# A nanobody at the helix and loop surface of a DUF59 protein

The surface this nanobody covers is made of a helix face, a further helical segment and a loop that runs into a strand. It belongs to a DUF59 domain-containing protein from Chloroflexota, and it combines aliphatic side chains with charged ones, including two arginines. All structures and effects described here are computed, by predicting each complex and scoring its interface, and none is measured.

Target sequence: MDRDQLQKDVIKRLQSVIDPETGVDIVRMRLIQDITIDDEGNICYVFKPSSPLCPIAVPLALSIMRAISEVPGIMRQKIEVKEYSQAEALTELLQNLFKI

Starting nanobody: QVQLQESGGGLVQAGGSLRLSCAVSGSSFSIYIMDWYRQAPGKQRELVASLFDDGGTNYADSVKGRFTITRDNAKNTVYLQMNSLKPEDTAVYYCHADAFASRGKITFYDYWGQGTQVTVSS

Folding the sequences together gives this model.
Amino acid sequence: MDRDQLQKDVIKRLQSVIDPETGVDIVRMRLIQDITIDDEGNICYVFKPSSPLCPIAVPLALSIMRAISEVPGIMRQKIEVKEYSQAEALTELLQNLFKI
Amino acid sequence: QVQLQESGGGLVQAGGSLRLSCAVSGSSFSIYIMDWYRQAPGKQRELVASLFDDGGTNYADSVKGRFTITRDNAKNTVYLQMNSLKPEDTAVYYCHADAFASRGKITFYDYWGQGTQVTVSS
């Protein structure tokens, strides 16, 4: 596996995820942080909604996880939500929905 | 670290053309987008054009068909060709780079030029 190419592929795929309230992709908005990818295709990352009360945080997080799952070479993902009023609850929900 | 220097701004009559340049220097991080933004007095800065590392482009509706973003890899320079200029194109134009570096984790960086004034007279 070419980890450099996988990193580029992940970033490119995430750029296709558009925040519907701003019309801007989530990478530009810095909603995704602390991305790590190991040699086995396991990805970890942080999702920071644009505000603690972001009304679209759940559907946006689901779109992010789906986009990452579609990148060839990604085997498992672990999302952590931060700076959101329901961060722990959403983190647990999302980690239970996708194989982590 | 990446440094961006814009040039090519100036005064031009409506209907005219101008080419902005953005010279890129410094450490080679993985730059994955080069952009042009603009800011008119009293307005928010707006995205004008983007050039992705795979060669794809995107344009604001207000400039589509009139502006073209390109790159010269030999000169490490990004251009904005502006044709059919209108007074509403008057603004300070900024070069911007989205980049990342990987040191165990991927970290994103923004780099901005200082801006170049474009003034379109009627």

Residues are numbered sequentially along each chain, without an antibody numbering scheme. At the start, binder Y32 in CDR1 and F100, I106 and F108 in CDR3 gather on a nonpolar patch formed by target I11, V27 and I35. Binder D35, Y37 and S50 hold target R28, while binder D98 and D110 pair with target R30. Further salt bridges join binder D54 to target K12 and binder K105 to target D34. Each variant is made from the running best and compared with it.

## The first target helix and the CDR3 contacts

D54E with D110L is predicted to bind far worse than the starting design, which is retained. The two binder aspartates form salt bridges with target K12 and R30, respectively. Glutamate keeps the charge at a longer reach, whereas leucine removes it. The variant cannot be placed reliably on the target, so disrupted charge pairing is only an inference.

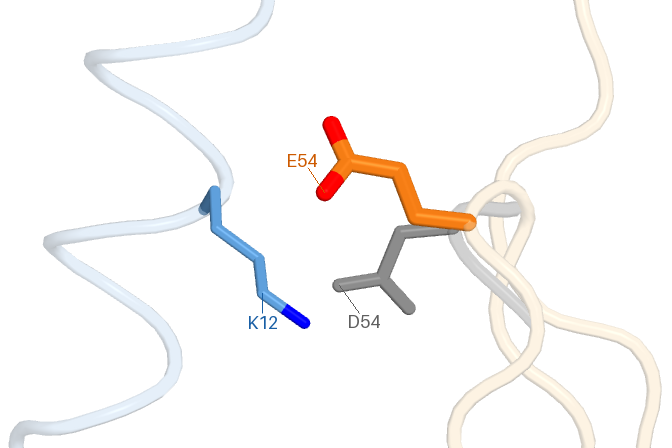
D54E beside target K12, with the variant laid onto the earlier pose, the old side chain gray, the new one orange and the target blue. Throughout, dashed lines are the polar contacts of just the one model drawn; the discussion ignores those that don't recur across predictions.

The pair I33V and F100Y is superior by the score and becomes the running best. Binder residue 33 only grazes target Q15 and R28 in either form, and Y100 rests against target I11 as phenylalanine does. Elsewhere, binder Y32 gains a hydrogen bond to target R30, and binder Y37 loses its bond to target R28. Tyrosine's hydroxyl may suit the polar surroundings of I11, but neither substitution can be credited alone.

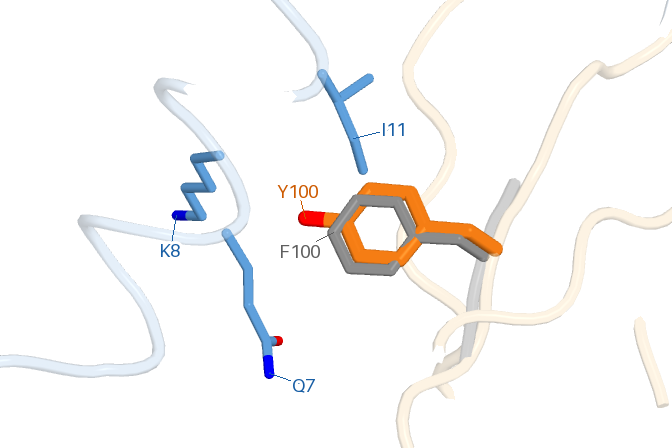
F100Y with target Q7, K8 and I11.

Combining I106L with D110T is predicted to impair binding severely, and both are dropped. Binder I106 lies against target Q7, I11 and I35 and shares a main-chain hydrogen bond with I35. Leucine branches differently, and threonine cannot replace the charge that D110 offers target R30. No dependable pose emerges to show which matters more.

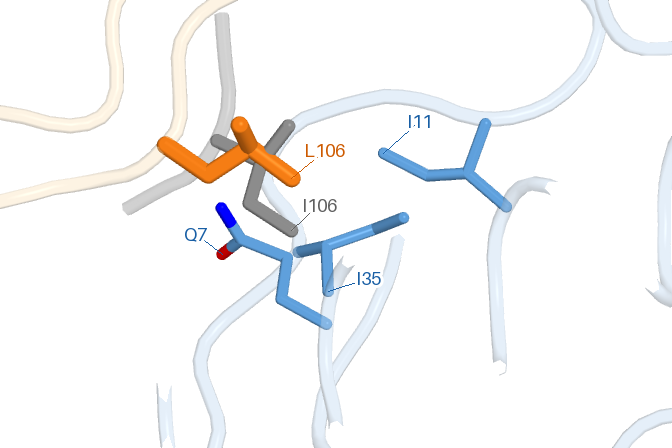
I106L with target Q7, I11 and I35.

The variant carrying I106A and Y109D is far inferior by the score and is discarded. Its position on the target is uncertain. Alanine would remove most of the side chain that covers target I11 and I35, while aspartate replaces a binder ring that has only marginal contact with target R30 in the running best.

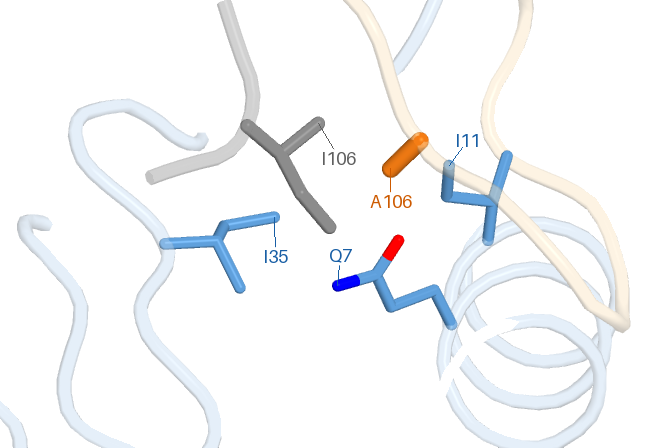
I106A laid onto the earlier pose, with target Q7, I11 and I35.

With Y100F and S102V, the nanobody is predicted to bind worse, so Y100 and S102 stay. The ring at binder position 100 still meets target I11. Valine leans on target Q7 but cannot form serine's hydrogen bond to it. Each substitution removes a hydroxyl, which suggests that this edge of the patch prefers some polarity.

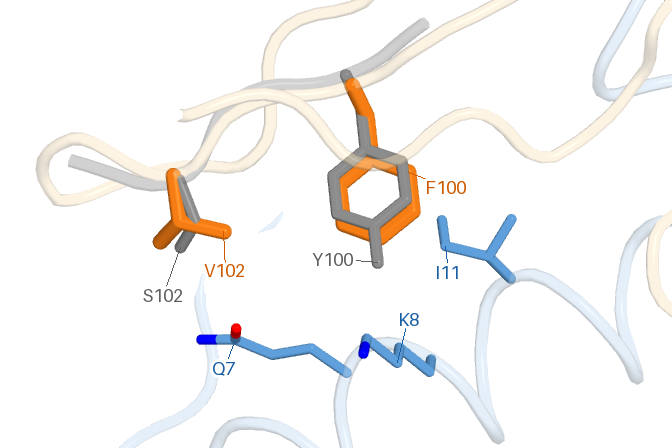
Y100F and S102V with target Q7, K8 and I11.

## The nonpolar patch and target R30

Y32S together with F108W is predicted to improve binding, and both are carried forward. Tryptophan keeps the contacts with target I11, V27, R30 and I35 and adds a hydrogen bond to the backbone of target I32, for which its indole NH offers a donor that phenylalanine lacks. Binder S32 gives up tyrosine's packing against target Q15 and V27 and its bond to R30. Binder F52 now meets target Q15, and target R28 regains binder Y37 while losing a salt bridge to binder D98. The new backbone bond is a plausible contributor, though the two changes are not separated.

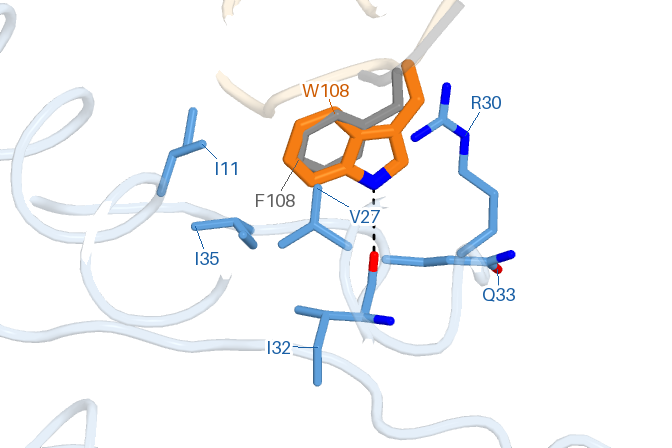
F108W with target I11, V27, R30, I32, Q33 and I35.

D98N and Y100F give a variant predicted to bind much worse, and neither is kept. Asparagine has nearly the shape of aspartate but lacks the charge for a salt bridge with target R30. Phenylalanine could presumably still cover target I11, so the lost charge is a reasonable suspect, but the modelled complex is too uncertain to confirm this.

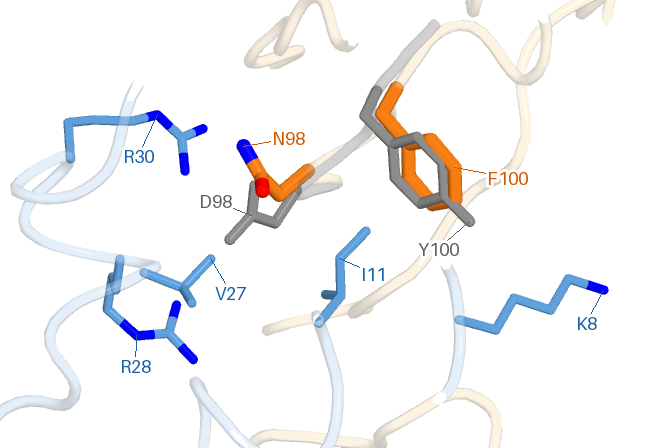
D98N and Y100F laid onto the earlier pose, with target K8, I11, V27, R28 and R30.

Pairing D98E with S102N is far inferior by the score, leaving the running best unchanged. The longer acid bridges to target R28 instead of R30, and binder N102 scarcely reaches target Q7. Binder K105 loses its salt bridge with target D34, and binder W108 loses its bond to target I32 and its contact with I35. Keeping a charge may therefore be insufficient when its reach changes.

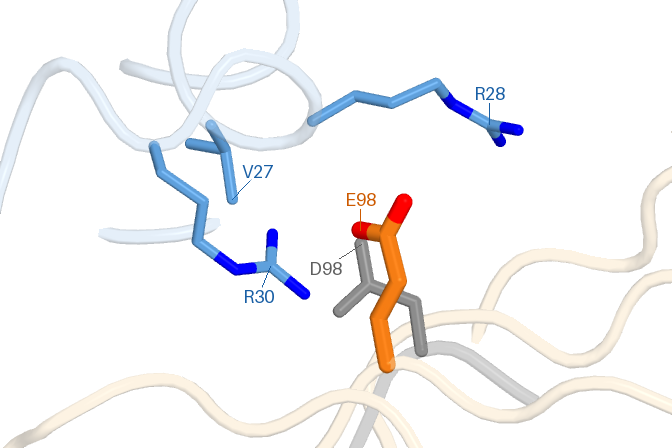
D98E with target V27, R28 and R30.

The variant with S32I and I106V is predicted to bind better and becomes the running best. Binder I32 settles against target I11, which serine hardly reaches. Binder V106, one carbon smaller than isoleucine but still beta-branched, keeps the contacts with target Q7, I11 and I35 and the main-chain bond. Added nonpolar cover on I11 may explain the gain.

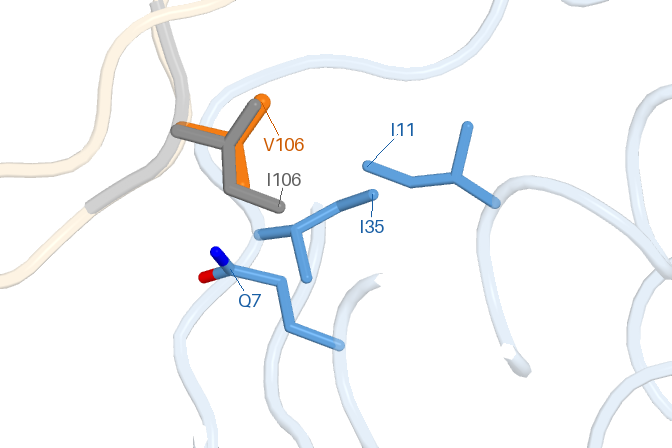
I106V with target Q7, I11 and I35.

## Around target R28 and I35

V33G with D110L is predicted to impair binding greatly and is set aside. Leucine forfeits the salt bridge with target R30, and glycine removes a side chain with little direct contact. Binder I32 shifts from target I11 to Q15 and R28, while binder Y37 and S50 lose their hydrogen bonds to R28. A looser CDR1 may be compounding the loss of charge.

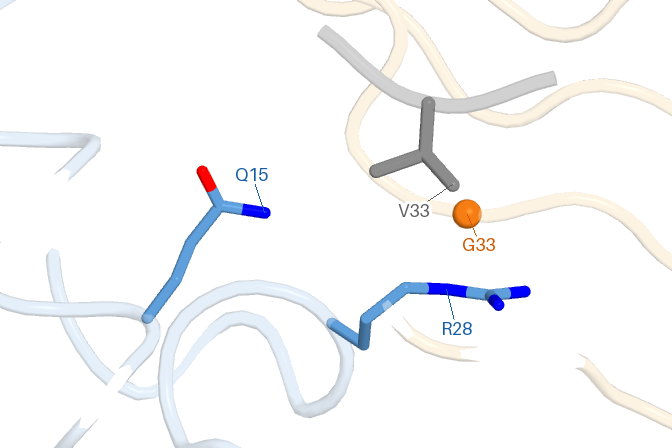
V33G with target Q15 and R28.

S50G and V106I leave predicted binding about the same, and the running best keeps S50 and V106. Isoleucine makes the same contacts as valine. Target R28 loses its hydrogen bonds to binder S50 and Y37, but gains one to binder N58 and packs against binder V33 and L47. These new partners may compensate for the old.

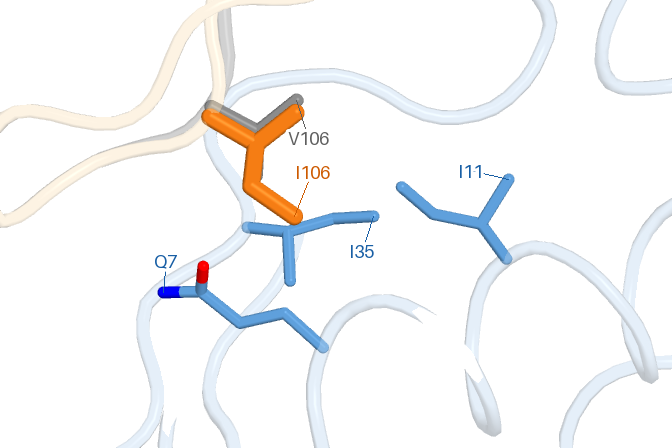
V106I with target Q7, I11 and I35.

A variant bearing F52I and V106F is predicted to bind far worse and is not retained. Binder I52 largely loses the ring's contact with target Q15. Binder F106 touches more of the target, now including D34, yet lacks the main-chain bond to target I35. The links from binder K105 to target D34 and binder S50 to target R28 also disappear. The bulky ring may wedge the two backbones apart.

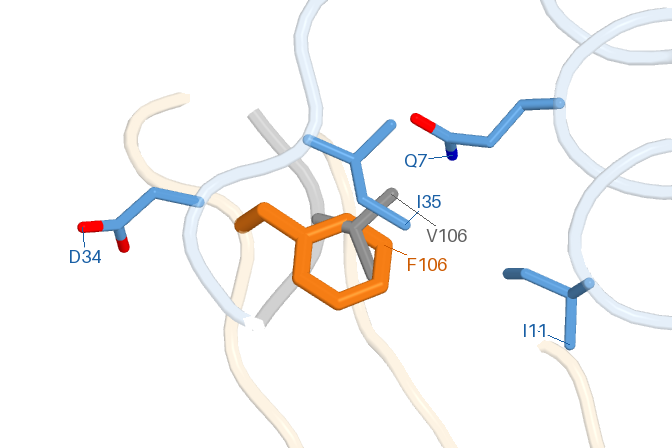
V106F with target Q7, I11, D34 and I35.

## The CDR1 edge and the CDR3 loop

I32Y combined with Y109M is greatly inferior by the score, and both are dropped. Binder Y32 spreads beyond target I11 onto Q15, D25, V27 and R28, hydrogen bonding to D25. However, binder M109 lacks the backbone bond to target R30, the salt bridges to target K12 and D34 vanish, and binder Y37 releases target R28. A richer local contact seems to come at the expense of the wider fit.

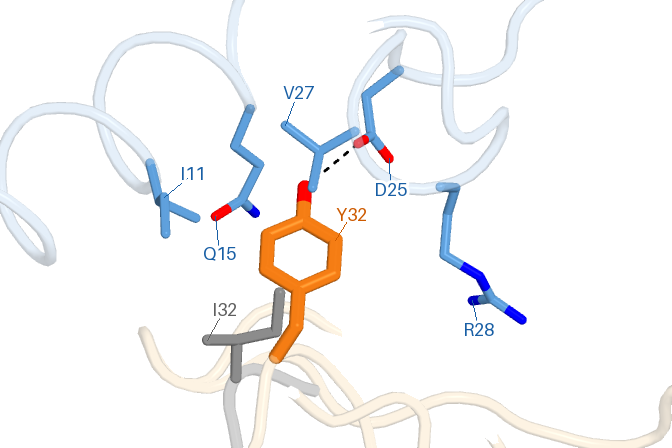
I32Y with target I11, Q15, D25, V27 and R28.

G104L and Y109L are predicted to impair binding, so the running best stands. Binder G104 only brushes target I35 and T36, and leucine finds no substantial packing there. Binder L109 loses the backbone hydrogen bond to target R30. Side chains can influence such a bond through loop shape, and either substitution might do so here.

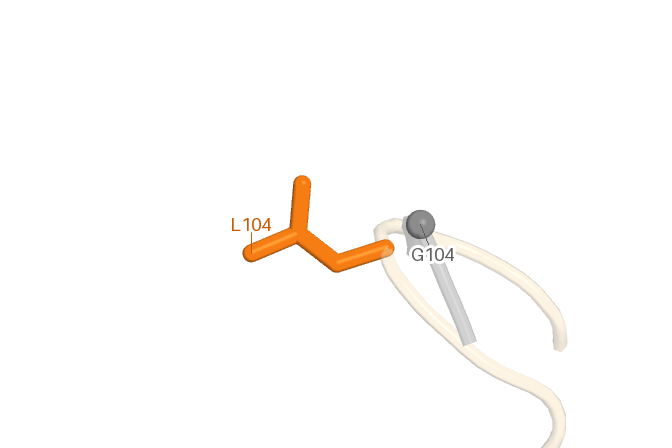
G104L, with no target residue close enough to be drawn.

With V33Y and W108Y, predicted binding is much worse, and neither substitution is adopted. Binder Y108 still bonds to the backbone of target I32 and lies against R30, but no longer covers target I11 and V27. Binder Y33 gains contacts with target Q15, R28 and D25, while binder F52 and Y109 lose theirs with target Q15 and R30. Tryptophan's broad nonpolar face thus appears to matter in addition to its hydrogen bond.

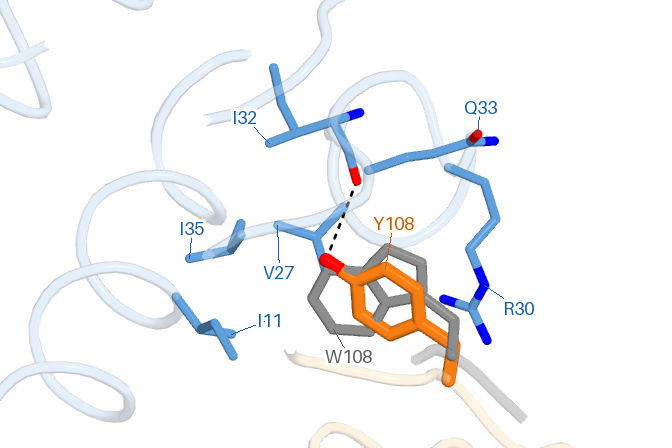
W108Y with target I11, V27, R30, I32, Q33 and I35.

The combination of Y100W and W108H is far inferior by the score and is discarded. Both original binder rings rest on target I11. Enlarging one may crowd that spot, while a smaller, more polar histidine may leave target V27 uncovered. Without a trustworthy pose, both explanations remain conjecture.

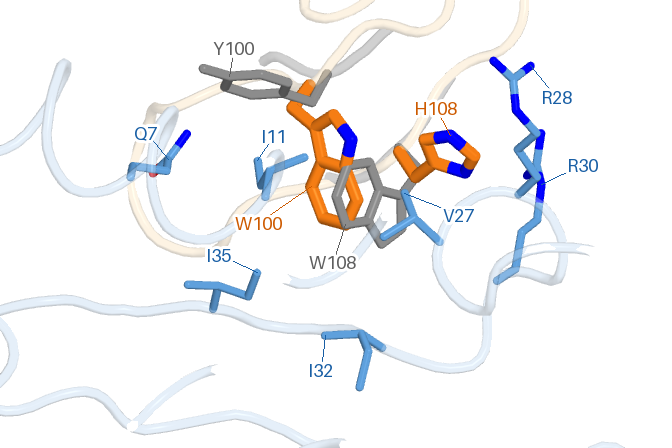
Y100W and W108H laid onto the earlier pose, with target Q7, I11, V27, R28, R30, I32 and I35.

V33P with Y109R is predicted to impair binding sharply and is not carried forward. Binder P33 stays at the fringe of target Q15 and R28, and binder R109 keeps the backbone bond to target R30, so the contacts do not explain the result. Proline might strain CDR1, or the added positive charge might be unwelcome near R30.

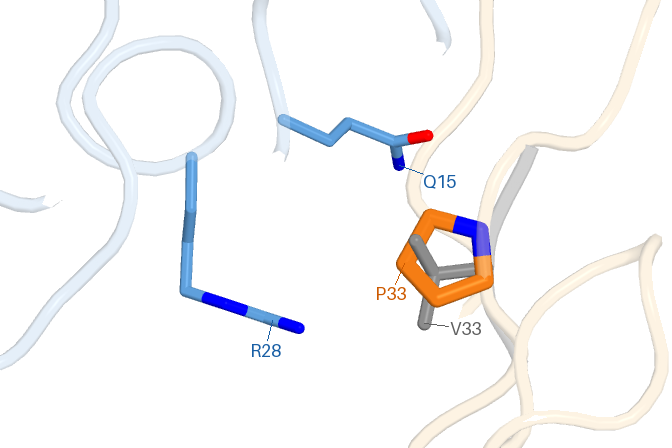
V33P with target Q15 and R28.

Y109W and D110Y produce a variant predicted to bind far worse, and the running best is unchanged. Both original binder residues engage target R30, one by a backbone bond and the other by charge. Tyrosine cannot supply that salt bridge, and the variant has no reliable placement from which to read new contacts.

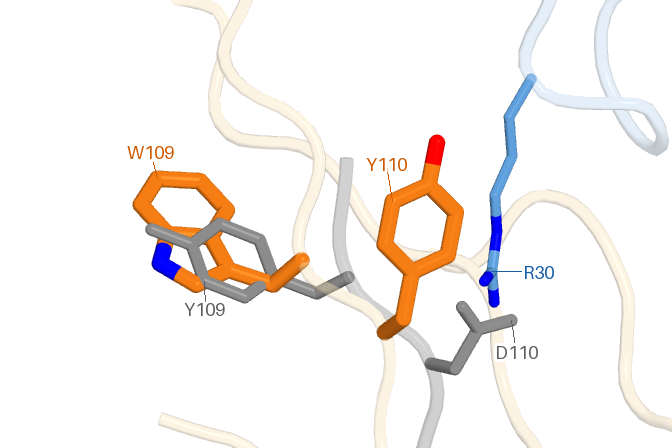
Y109W and D110Y laid onto the earlier pose, with target R30.

## The whole interface

The best design overall is the one obtained with S32I and I106V. It differs from the start by Y32I, I33V, F100Y, I106V and F108W, is predicted to bind far better, and has a confidently modelled interface.

Final nanobody: QVQLQESGGGLVQAGGSLRLSCAVSGSSFSIIVMDWYRQAPGKQRELVASLFDDGGTNYADSVKGRFTITRDNAKNTVYLQMNSLKPEDTAVYYCHADAYASRGKVTWYDYWGQGTQVTVSS

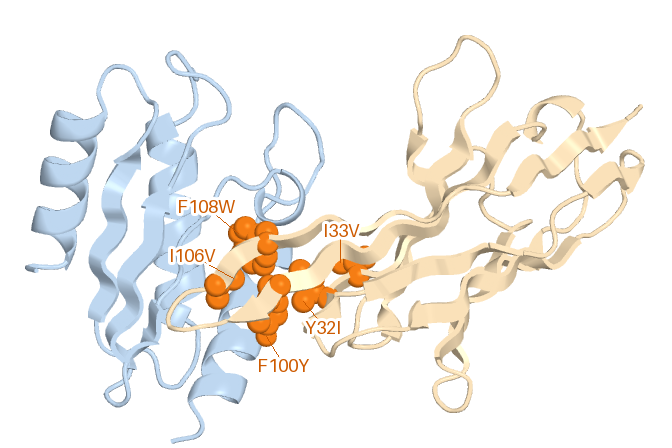
The final complex, with the target pale blue, the binder pale orange and the side chains that differ from the start as orange spheres.

The predictions favor a closely fitted nonpolar cover over target I11, V27 and I35, although paired substitutions make each positional preference an inference. On the binder, this means isoleucine at 32, tyrosine at 100 and tryptophan at 108, where one side chain provides both broad packing and a hydrogen bond. Binder position 106 suits valine or isoleucine, which preserve the main-chain bond to target I35.

Around that cover, the predictions favor aspartates at binder 98 and 110 facing target R30, with tyrosine retained at 109 and serine at 102. Binder D35, Y37 and S50 hold target R28, though its hydrogen-bond partners appear exchangeable, and binder D54 and K105 pair with target K12 and D34. The changes to avoid are those seen in variants with poorer predicted binding: neutralizing or lengthening the acids at R30, shrinking the ring at binder 108, placing a ring at 106, or putting glycine, proline or tyrosine at 33.